# Side-chain requirements for a nanobody against a predicted N-acetyltransferase

The site on this target, a predicted N-acetyltransferase, posed a problem of mixed chemistry. Its helices placed leucines and other nonpolar side chains among glutamates and lysines, beside a short loop. A binder had to cover the nonpolar surface while accommodating charged groups that are costly to strip of water.

Target sequence: MTNTFNIVEVRNSTDLEDTLKLFLKYVEYAGSLGINLAFQDISKELESMPGKYSPPTGELLLARDSTTGKPLACVGLRPLEGSYCEMKRLYVCEEARGLGLGTAMVKKIMEAGKSLGYKQIRLDTVPIMNDAVELYKKCGFETISAYYDTPLENTIFLGCQL

Starting nanobody (VHH) sequence: DVQLVESGGGSVQAGGSLRLSCAASGKIRISEVIGWFRQAPGKEREGVAAGFPRFDIIYYADSVKGRFTVSLDNAENTVYLQMNSLKPEDTALYYCAAGDVSRGYYRGEEGYAYWGQGTQVTVSS

Structure prediction before any mutation:
Amino acid sequence: MTNTFNIVEVRNSTDLEDTLKLFLKYVEYAGSLGINLAFQDISKELESMPGKYSPPTGELLLARDSTTGKPLACVGLRPLEGSYCEMKRLYVCEEARGLGLGTAMVKKIMEAGKSLGYKQIRLDTVPIMNDAVELYKKCGFETISAYYDTPLENTIFLGCQL
Amino acid sequence: DVQLVESGGGSVQAGGSLRLSCAASGKIRISEVIGWFRQAPGKEREGVAAGFPRFDIIYYADSVKGRFTVSLDNAENTVYLQMNSLKPEDTALYYCAAGDVSRGYYRGEEGYAYWGQGTQVTVSS
């Protein structure tokens, strides 16, 4: 007994629908903290999913409870310029926190980035939204210079060689 | 543009139930947020429930949590507000509103571009 969740690549409409639900919980959470995501064109992203997270240049992962099949977490990877990619929209449901799922999702998307041929994976984070900086550092991320212009104050940019 | 028409308002005694309907003129998209608001006489309009009814992701104001439920009939493009255990302080003109997630925070009315005409709910003691 040890595997309380399974992580799958999103490849069918049921998994996509459940992943969209988790994306919207992420967006609702950001809104509850006063974070405006309009500058990221979030409406187009949602309406075009899997969009930039599609093979062969992207990836979209969904974690489900091993027993019930309930969606617990999601994360996406999309291309940046050159040989870089970006991890986006990491969300872990409140009831699933404390299970190591956040770390598992980050490690799995990093493996996907490596398998797709990317040399570096990047992310940005706003600490008030998710105090996950220590989690990312334990996964090998380190602070880097901003790689795009954002209106969100206190944004931290992180990167990791793949 | 979307048009919204509320219905189902009326008078009920305290402890009773009502179900409000919000018929939308078109399909509710993934990025669309729907809000229910109310305005009592002499007060500012306040949010009651808001979110993404297609995915059952709904925020409720503390004053109605556990008593009110939002649901969607996708085939009829109609959002419902089921109001149970009604209290006199729930008396208000109720509005449904539509916005887009990209407008940012949607618990307040500033995130909503399209509004219905309102339907009156009166709860007597």
């Amino acid at each position: 007994m040890t595997n309380t969740f399974n992580i799958v690549e999103v490849r069918n409409s049921t998994d996509l629908e459940d992943t969209l639900k988790l994306f919207l919980k992420y967006v609702e959470y950001a809104g509850s903290l006063g974070i405006n995501l309009a500058f990221q064109d979030i409406s187009k992203e949602l309406e075009s999913m899997p969009g930039k997270y599609s093979p062969p240049t992207g990836e979209l992962l969904l974690a489900r409870d091993s027993t019930t099949g309930k969606p617990l977490a999601c994360v996406g990877l999309r291309p940046l310029e050159g040989s870089y990619c970006e991890m986006k929209r990491l969300y872990v449901c409140e009831e699933a926190r404390g299970l190591g799922l956040g770390t598992a999702m980050v490690k799995k998307i990093m493996e996907a980035g490596k398998s797709l041929g990317y040399k570096q994976i990047r992310l940005d984070t706003v600490p008030i939204m998710n105090d996950a900086v220590e989690l990312y550092k334990k996964c090998g991320f380190e602070t880097i210079s901003a790689y795009y212009d954002t209106p969100l104050e206190n944004t931290i940019f992180l990167g990791c060689q793949l | 543009d979307v048009q919204l028409v509320e219905s189902g308002g009326g008078s009920v005694q305290a402890g009773g139930s009502l179900r409000l309907s919000c018929a939308a003129s078109g399909k509710i998209r993934i990025s669309e947020v729907i809000g229910w608001f109310r305005q009592a006489p002499g007060k500012e309009r306040e949010g009651v429930a808001a979110g993404f009814p297609r995915f059952d992701i709904i925020y409720y104001a503390d004053s109605v949590k556990g008593r009110f439920t939002v649901s969607l009939d996708n085939a009829e493009n109609t959002v419902y507000l089921q109001m149970n255990s009604l209290k006199p302080e729930d008396t208000a003109l109720y509005y449904c509103a539509a916005g887009d997630v990209s407008r940012g925070y949607y618990r307040g009315e500033e995130g909503y571009a399209y509004w219905g005409q309102g339907t009156q709910v009166t709860v007597s003691s």

All structures and binding outcomes were estimated by computation, and none was measured. Residues are numbered sequentially along each chain, without an antibody numbering scheme. Mutations were always in the binder, and each trial was built on and compared with the best design so far, initially the starting nanobody.

## 1. R29→E + Y106→G

Predicted affinity fell sharply with R29→E + Y106→G. Binder R29 in CDR1 had rested against target E47, and Y106 in CDR3 against target E28, but the variant could not be placed reliably on the target. Repulsion between glutamates and loss of the aromatic ring were both plausible causes.

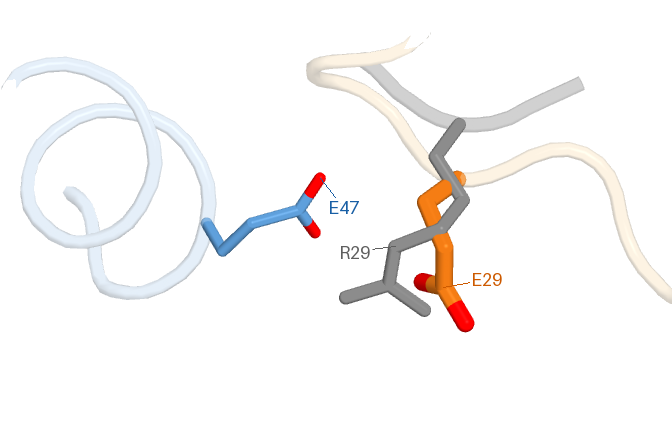
R29→E near target E47, with the old side chain in gray, the new one in orange and the target in blue. Throughout, dashed lines are the polar contacts of just the one model drawn; the description keeps to bonds found in a majority of the models.

## 2. R29→G + I30→N

With R29→G + I30→N in CDR1, the complex was predicted to be about as stable as before. G29 only grazed target E47. N30 kept the backbone hydrogen bond to E47 and added one to the backbone of target L46, which binder S31 now also touched. These gains may have offset the lost arginine contact. Neither mutation was kept.

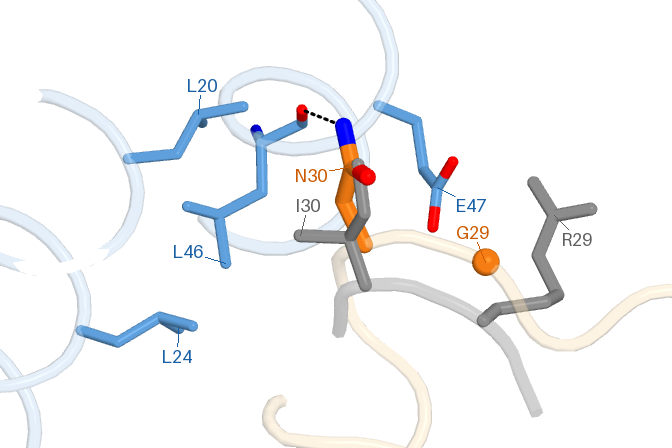
R29→G + I30→N with target L20, L24, L46 and E47.

## 3. F52→W

The F52→W variant was predicted to bind better and became the best design so far. In CDR2, phenylalanine had lain against target L24, whereas tryptophan spanned both L24 and E28. The larger ring probably covered more of the helix, outweighing the loss of a hydrogen bond between binder S102 and target S43.

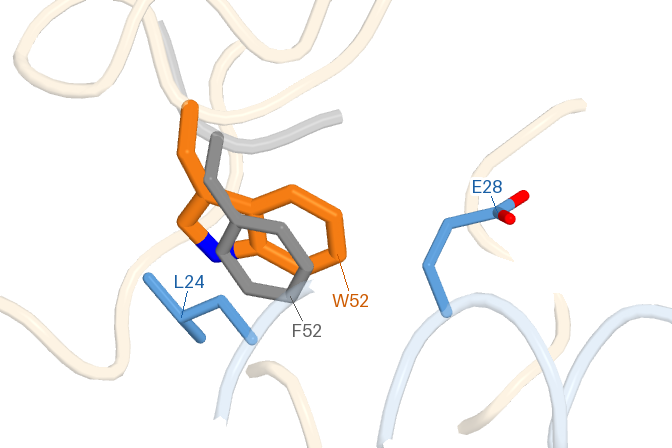
F52→W with target L24 and E28.

## 4. R54→Y + S102→D

With R54→Y + S102→D, predicted binding ranked below the best design so far. CDR2 lost the salt bridge from R54 to target E17, which tyrosine scarcely reached. In CDR3, S102 had contacted target A38; aspartate extended to D41, I42 and S43, hydrogen bonding to the latter two but bringing its negative charge close to D41. Either electrostatic change could have been costly.

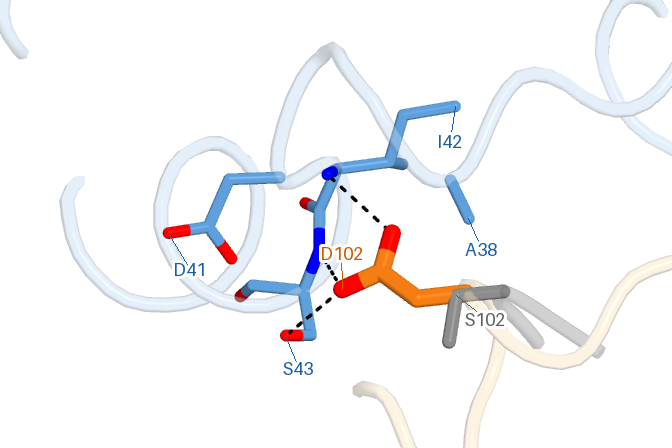
S102→D with target A38, D41, I42 and S43.

## 5. R29→Q + R107→L

Predicted affinity was essentially unchanged by R29→Q + R107→L, and the pair was not retained. Q29 made only marginal contact with target E47, and L107 in CDR3 gave up the salt bridge to target E28. Binder I30 gained contact with target L24, while both I30 and S31 lost backbone hydrogen bonds to E47. The E28 salt bridge thus appeared dispensable.

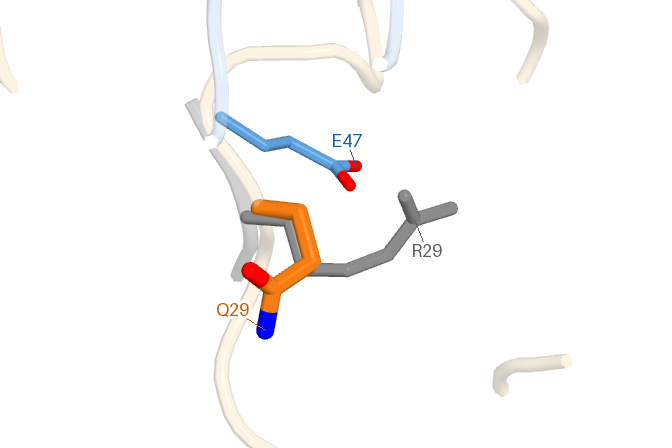
R29→Q near target E47.

## 6. R29→Y

R29→Y was expected to make the complex less stable. Tyrosine lay against target E47 as arginine had, so the contacts did not explain the decline. Loss of positive charge was an incomplete explanation, since glycine and glutamine had been tolerated here alongside other mutations.

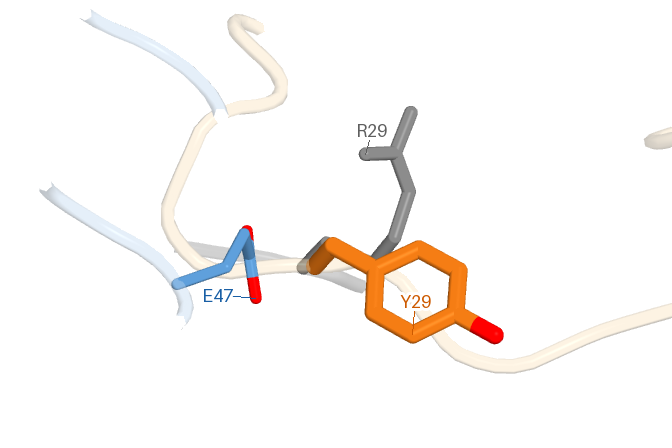
R29→Y beside target E47.

## 7. S31→K + F55→W

The S31→K + F55→W variant was predicted to bind far worse. Binder S31 had contacted target S43 and hydrogen bonded to E47, while F55 in CDR2 had nestled among target E17, L20, K21 and L24. No dependable binding pose emerged. Both replacements added bulk at occupied positions, so either might have disrupted the fit.

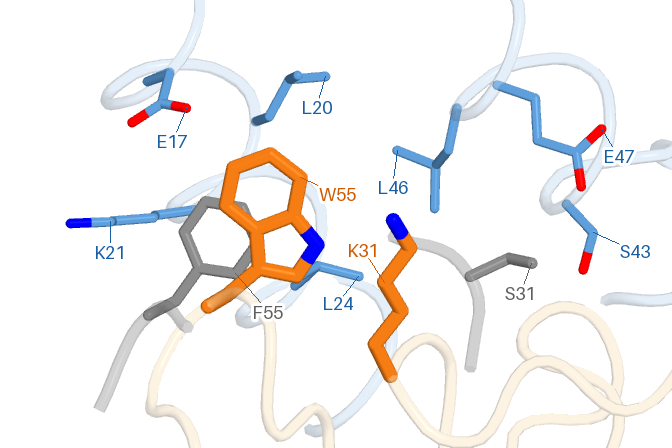
S31→K + F55→W with target E17, L20, K21, L24, S43, L46 and E47.

## 8. R54→Y

With R54→Y alone, predicted binding ranked far below the best design so far. Tyrosine again made little contact with target E17, and this trial isolated the cost of replacing the arginine that paired with it. The milder decline in trial 4 suggested that S102→D had partly compensated there, despite its proximity to target D41.

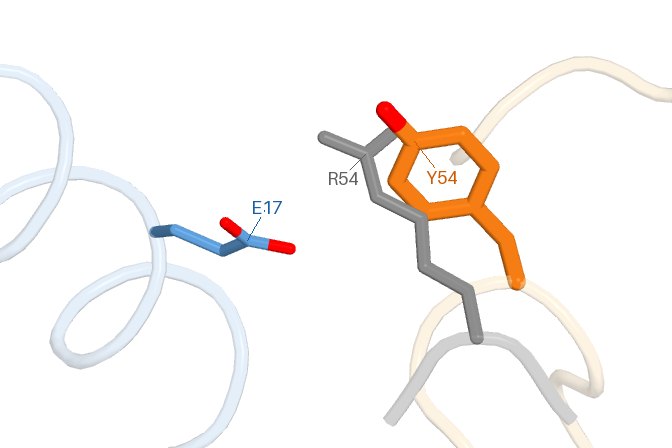
R54→Y near target E17.

## 9. I57→L + Y105→W

Predicted affinity rose with I57→L + Y105→W, and both mutations were carried forward. In CDR2, I57 had touched target L24, whereas leucine reached K25 as well. In CDR3, Y105 had no persistent contact in the best design so far, but tryptophan settled against target E28. Binder F55 also gained a backbone hydrogen bond to target K21. Wider coverage of this helix, whose charged side chains have nonpolar stems, probably helped, although neither mutation could be credited alone.

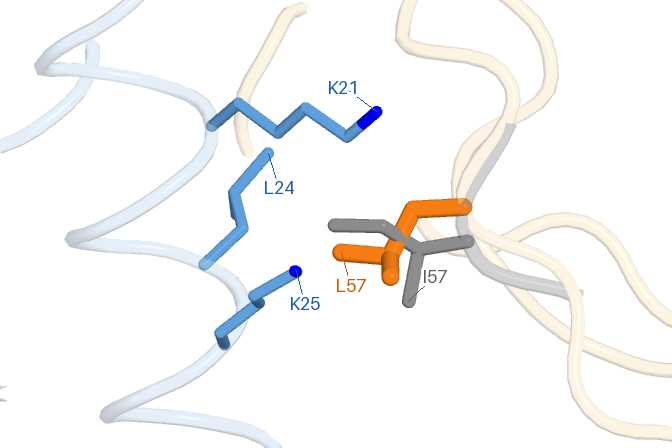
I57→L with target K21, L24 and K25.

## 10. W52→N + D56→H

The modelled complex was less stable with W52→N + D56→H. Asparagine retained contact with target L24 but no longer reached E28, and binder V101 lost contact with target I42. CDR2 position 56 only brushed target K21 as either aspartate or histidine. Removal of the large ring was the likelier cause, consistent with trial 3.

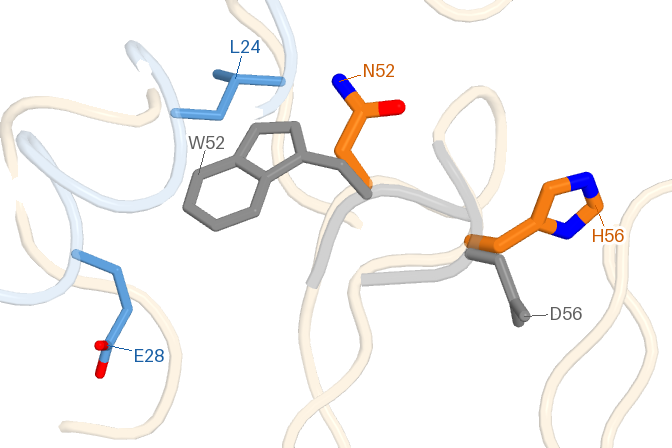
W52→N + D56→H with target L24 and E28.

## 11. W52→Y + R54→S

The W52→Y + R54→S variant was expected to bind much worse. Tyrosine still covered target L24 and E28, but serine lost the salt bridge to E17. Binder F55 also lost its backbone hydrogen bond to target K21, while I30 gained contacts with target L46 and E47. Together with trial 8, this implicated the loss of R54, without excluding a cost at position 52.

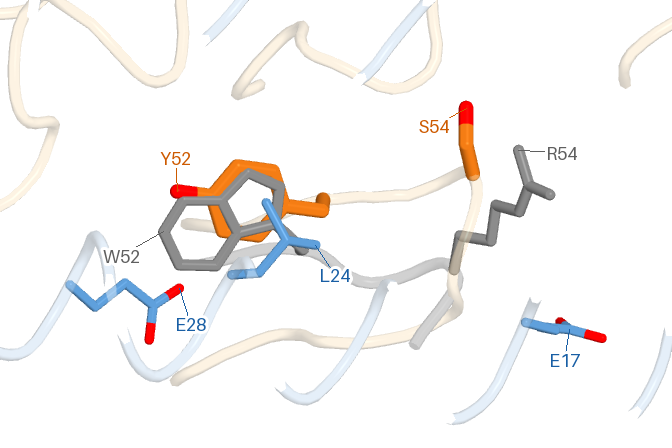
W52→Y + R54→S with target E17, L24 and E28.

## 12. R29→E + F55→W

With R29→E + F55→W, predicted binding ranked well below the best design so far. No credible pose remained to show what became of the R29 contact with target E47 or the seat of F55 among target E17, L20, K21 and L24. Each mutation had appeared in an earlier pair with the same result, making both suspect, though neither was tested alone.

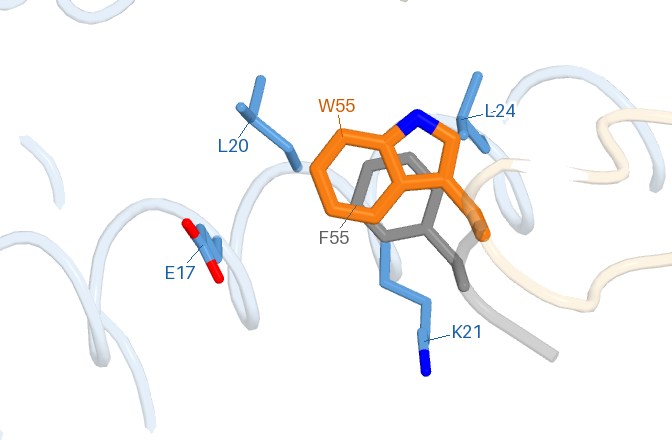
F55→W with target E17, L20, K21 and L24.

## 13. I30→L + Y59→S

Predicted affinity decreased with I30→L + Y59→S. Leucine kept the contact with target L20 and the backbone hydrogen bond to E47, and also reached L46. In CDR2, serine replaced the packing of Y59 against target E28 with a hydrogen bond. Binder W52 lost contact with E28, as did V101 with target I42. The hydrogen bond may have been a poor substitute for aromatic coverage.

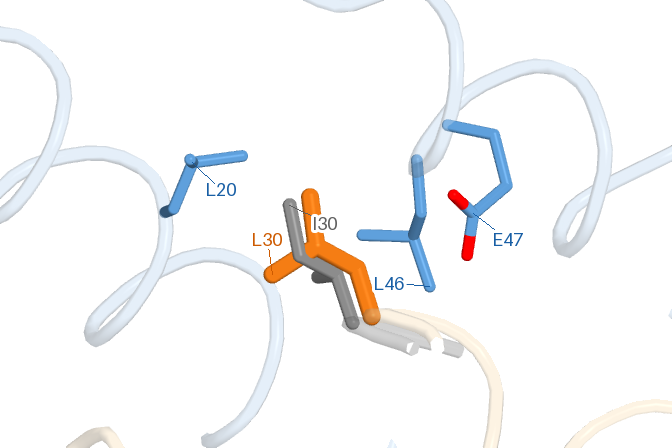
I30→L with target L20, L46 and E47.

## 14. S31→K + G104→Q

S31→K + G104→Q left the predicted stability of the complex about the same and was not adopted. Lysine still contacted target S43 and E47 but lacked the hydrogen bonds of serine. Binder I30 exchanged its backbone bond to E47 for packing against L46 and E47. CDR3 position 104 stayed peripheral, skimming target N36 before and G31 after. Tolerance of K31 here pointed toward F55→W as the problem in trial 7.

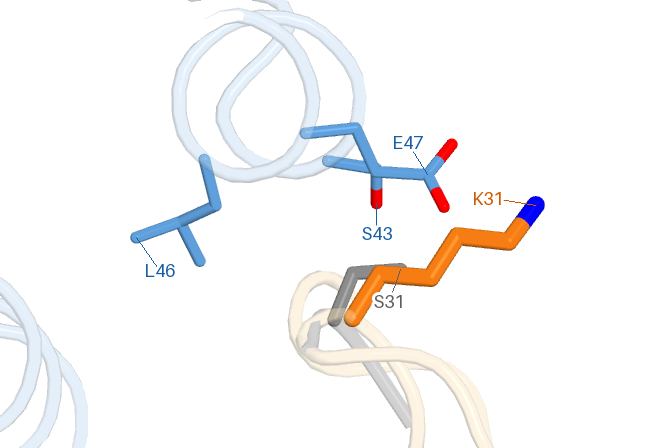
S31→K with target S43, L46 and E47.

## 15. G104→H + R107→A

The G104→H + R107→A variant was predicted to bind about as well and was not kept. Where glycine had only skimmed target N36, histidine lay against G31 and G34 and hydrogen bonded to the G31 backbone. Binder I30 gained contacts with target L46 and E47, and V101 left target I42. Alanine removed the salt bridge to target E28, again without an evident net cost.

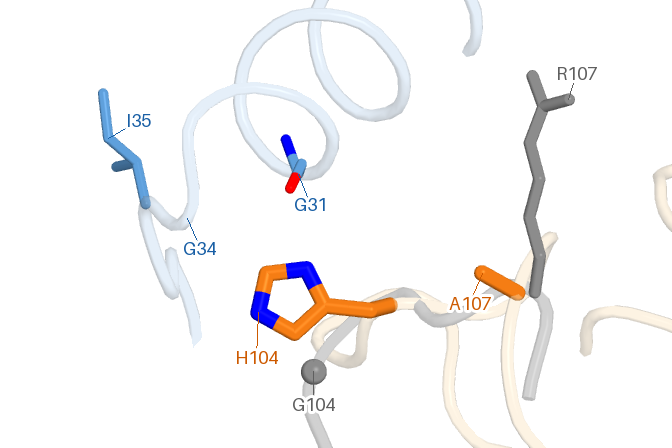
G104→H + R107→A with target G31, G34 and I35, the old binder overlaid on the new pose.

## 16. I30→V + S31→F

With I30→V + S31→F, predicted binding ranked below the best design so far. Valine lost both the contact with target L20 and the backbone hydrogen bond to E47. Phenylalanine reached target L20, L24 and L46 and still touched E47, but gave up the S43 contact and the hydrogen bonds of serine. The added nonpolar contact apparently did not repay the loss of CDR1 anchoring.

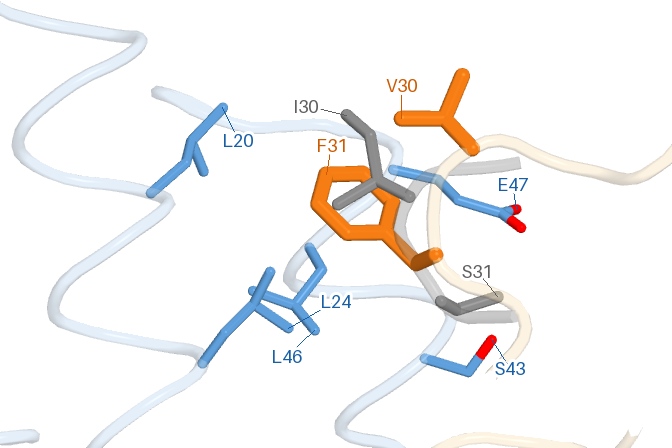
I30→V + S31→F with target L20, L24, S43, L46 and E47.

## 17. S31→A + R107→N

Predicted affinity increased with S31→A + R107→N, and both mutations were retained. Alanine preserved the contacts with target S43 and E47 and the backbone hydrogen bond to E47, losing only the hydroxyl bond. N107 gave up the salt bridge to target E28 and made no lasting contact. Binder Y106 gained contact with target G34, while V101 left target I42. These changes did not clearly explain the gain or assign it to either mutation.

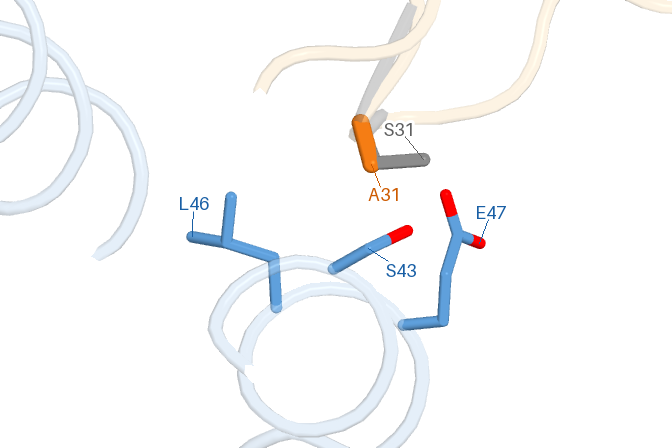
S31→A with target S43, L46 and E47.

## 18. E110→K

With E110→K, the complex was expected to be as stable as before, and the mutation was not kept. Neither side chain at this CDR3 position engaged the target consistently, which probably explained why reversing the charge made little difference, even opposite a glutamate-rich site.

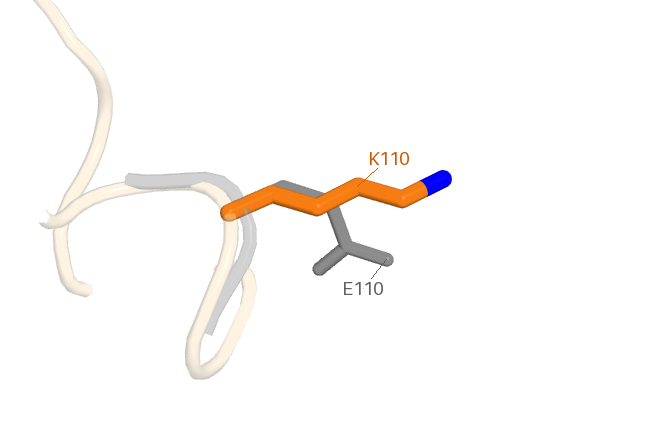
E110→K, with no target residue close enough to be drawn.

## Final design and preferences of the site

The best design overall came from trial 17 and carried S31→A + F52→W + I57→L + Y105→W + R107→N. It was predicted to bind far better than the starting nanobody, with a confidently modelled interface.

Final sequence: DVQLVESGGGSVQAGGSLRLSCAASGKIRIAEVIGWFRQAPGKEREGVAAGWPRFDLIYYADSVKGRFTVSLDNAENTVYLQMNSLKPEDTALYYCAAGDVSRGWYNGEEGYAYWGQGTQVTVSS

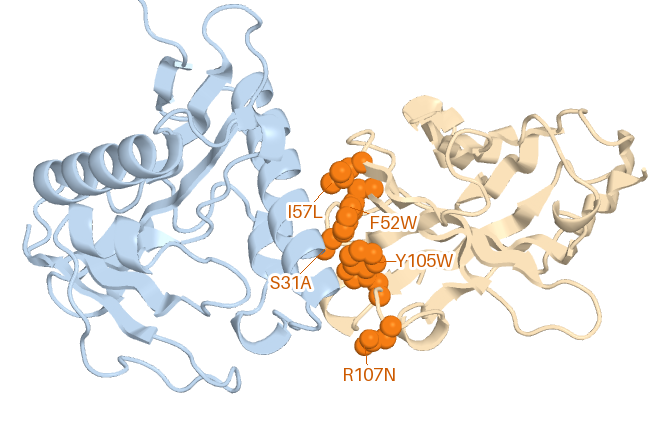
The final complex, with the target in pale blue, the binder in pale orange and side chains that differ from the start as orange spheres.

The predictions favored broad nonpolar coverage of the target helix from L20 to E28. Binder F55 sat against target L20, K21 and L24, with L57 over L24 and K25, and the aromatic residues W52, Y59 and W105 against E28. Tryptophan outperformed phenylalanine at position 52, the only gain traced to a single mutation. The two salt bridges tested appeared unequal: arginine at binder position 54, paired with target E17, was strongly favored, whereas the bridge from R107 to target E28 could be given up.

In CDR1, the favored arrangement kept backbone hydrogen bonds from positions 30 and 31 to target E47, with a small side chain at 31 and R29 forming a salt bridge to E47. CDR3 completed the interface, with D100 hydrogen bonded to target S43, V101 against target V27, and S102 and Y106 bonded to target N36.

The predictions argued most directly against removing R54 or placing tyrosine at 29. On the weaker evidence of paired mutations, they also disfavored glutamate at 29, tryptophan at 55, valine at 30 combined with phenylalanine at 31, and small replacements for the rings at 52, 59 and 106.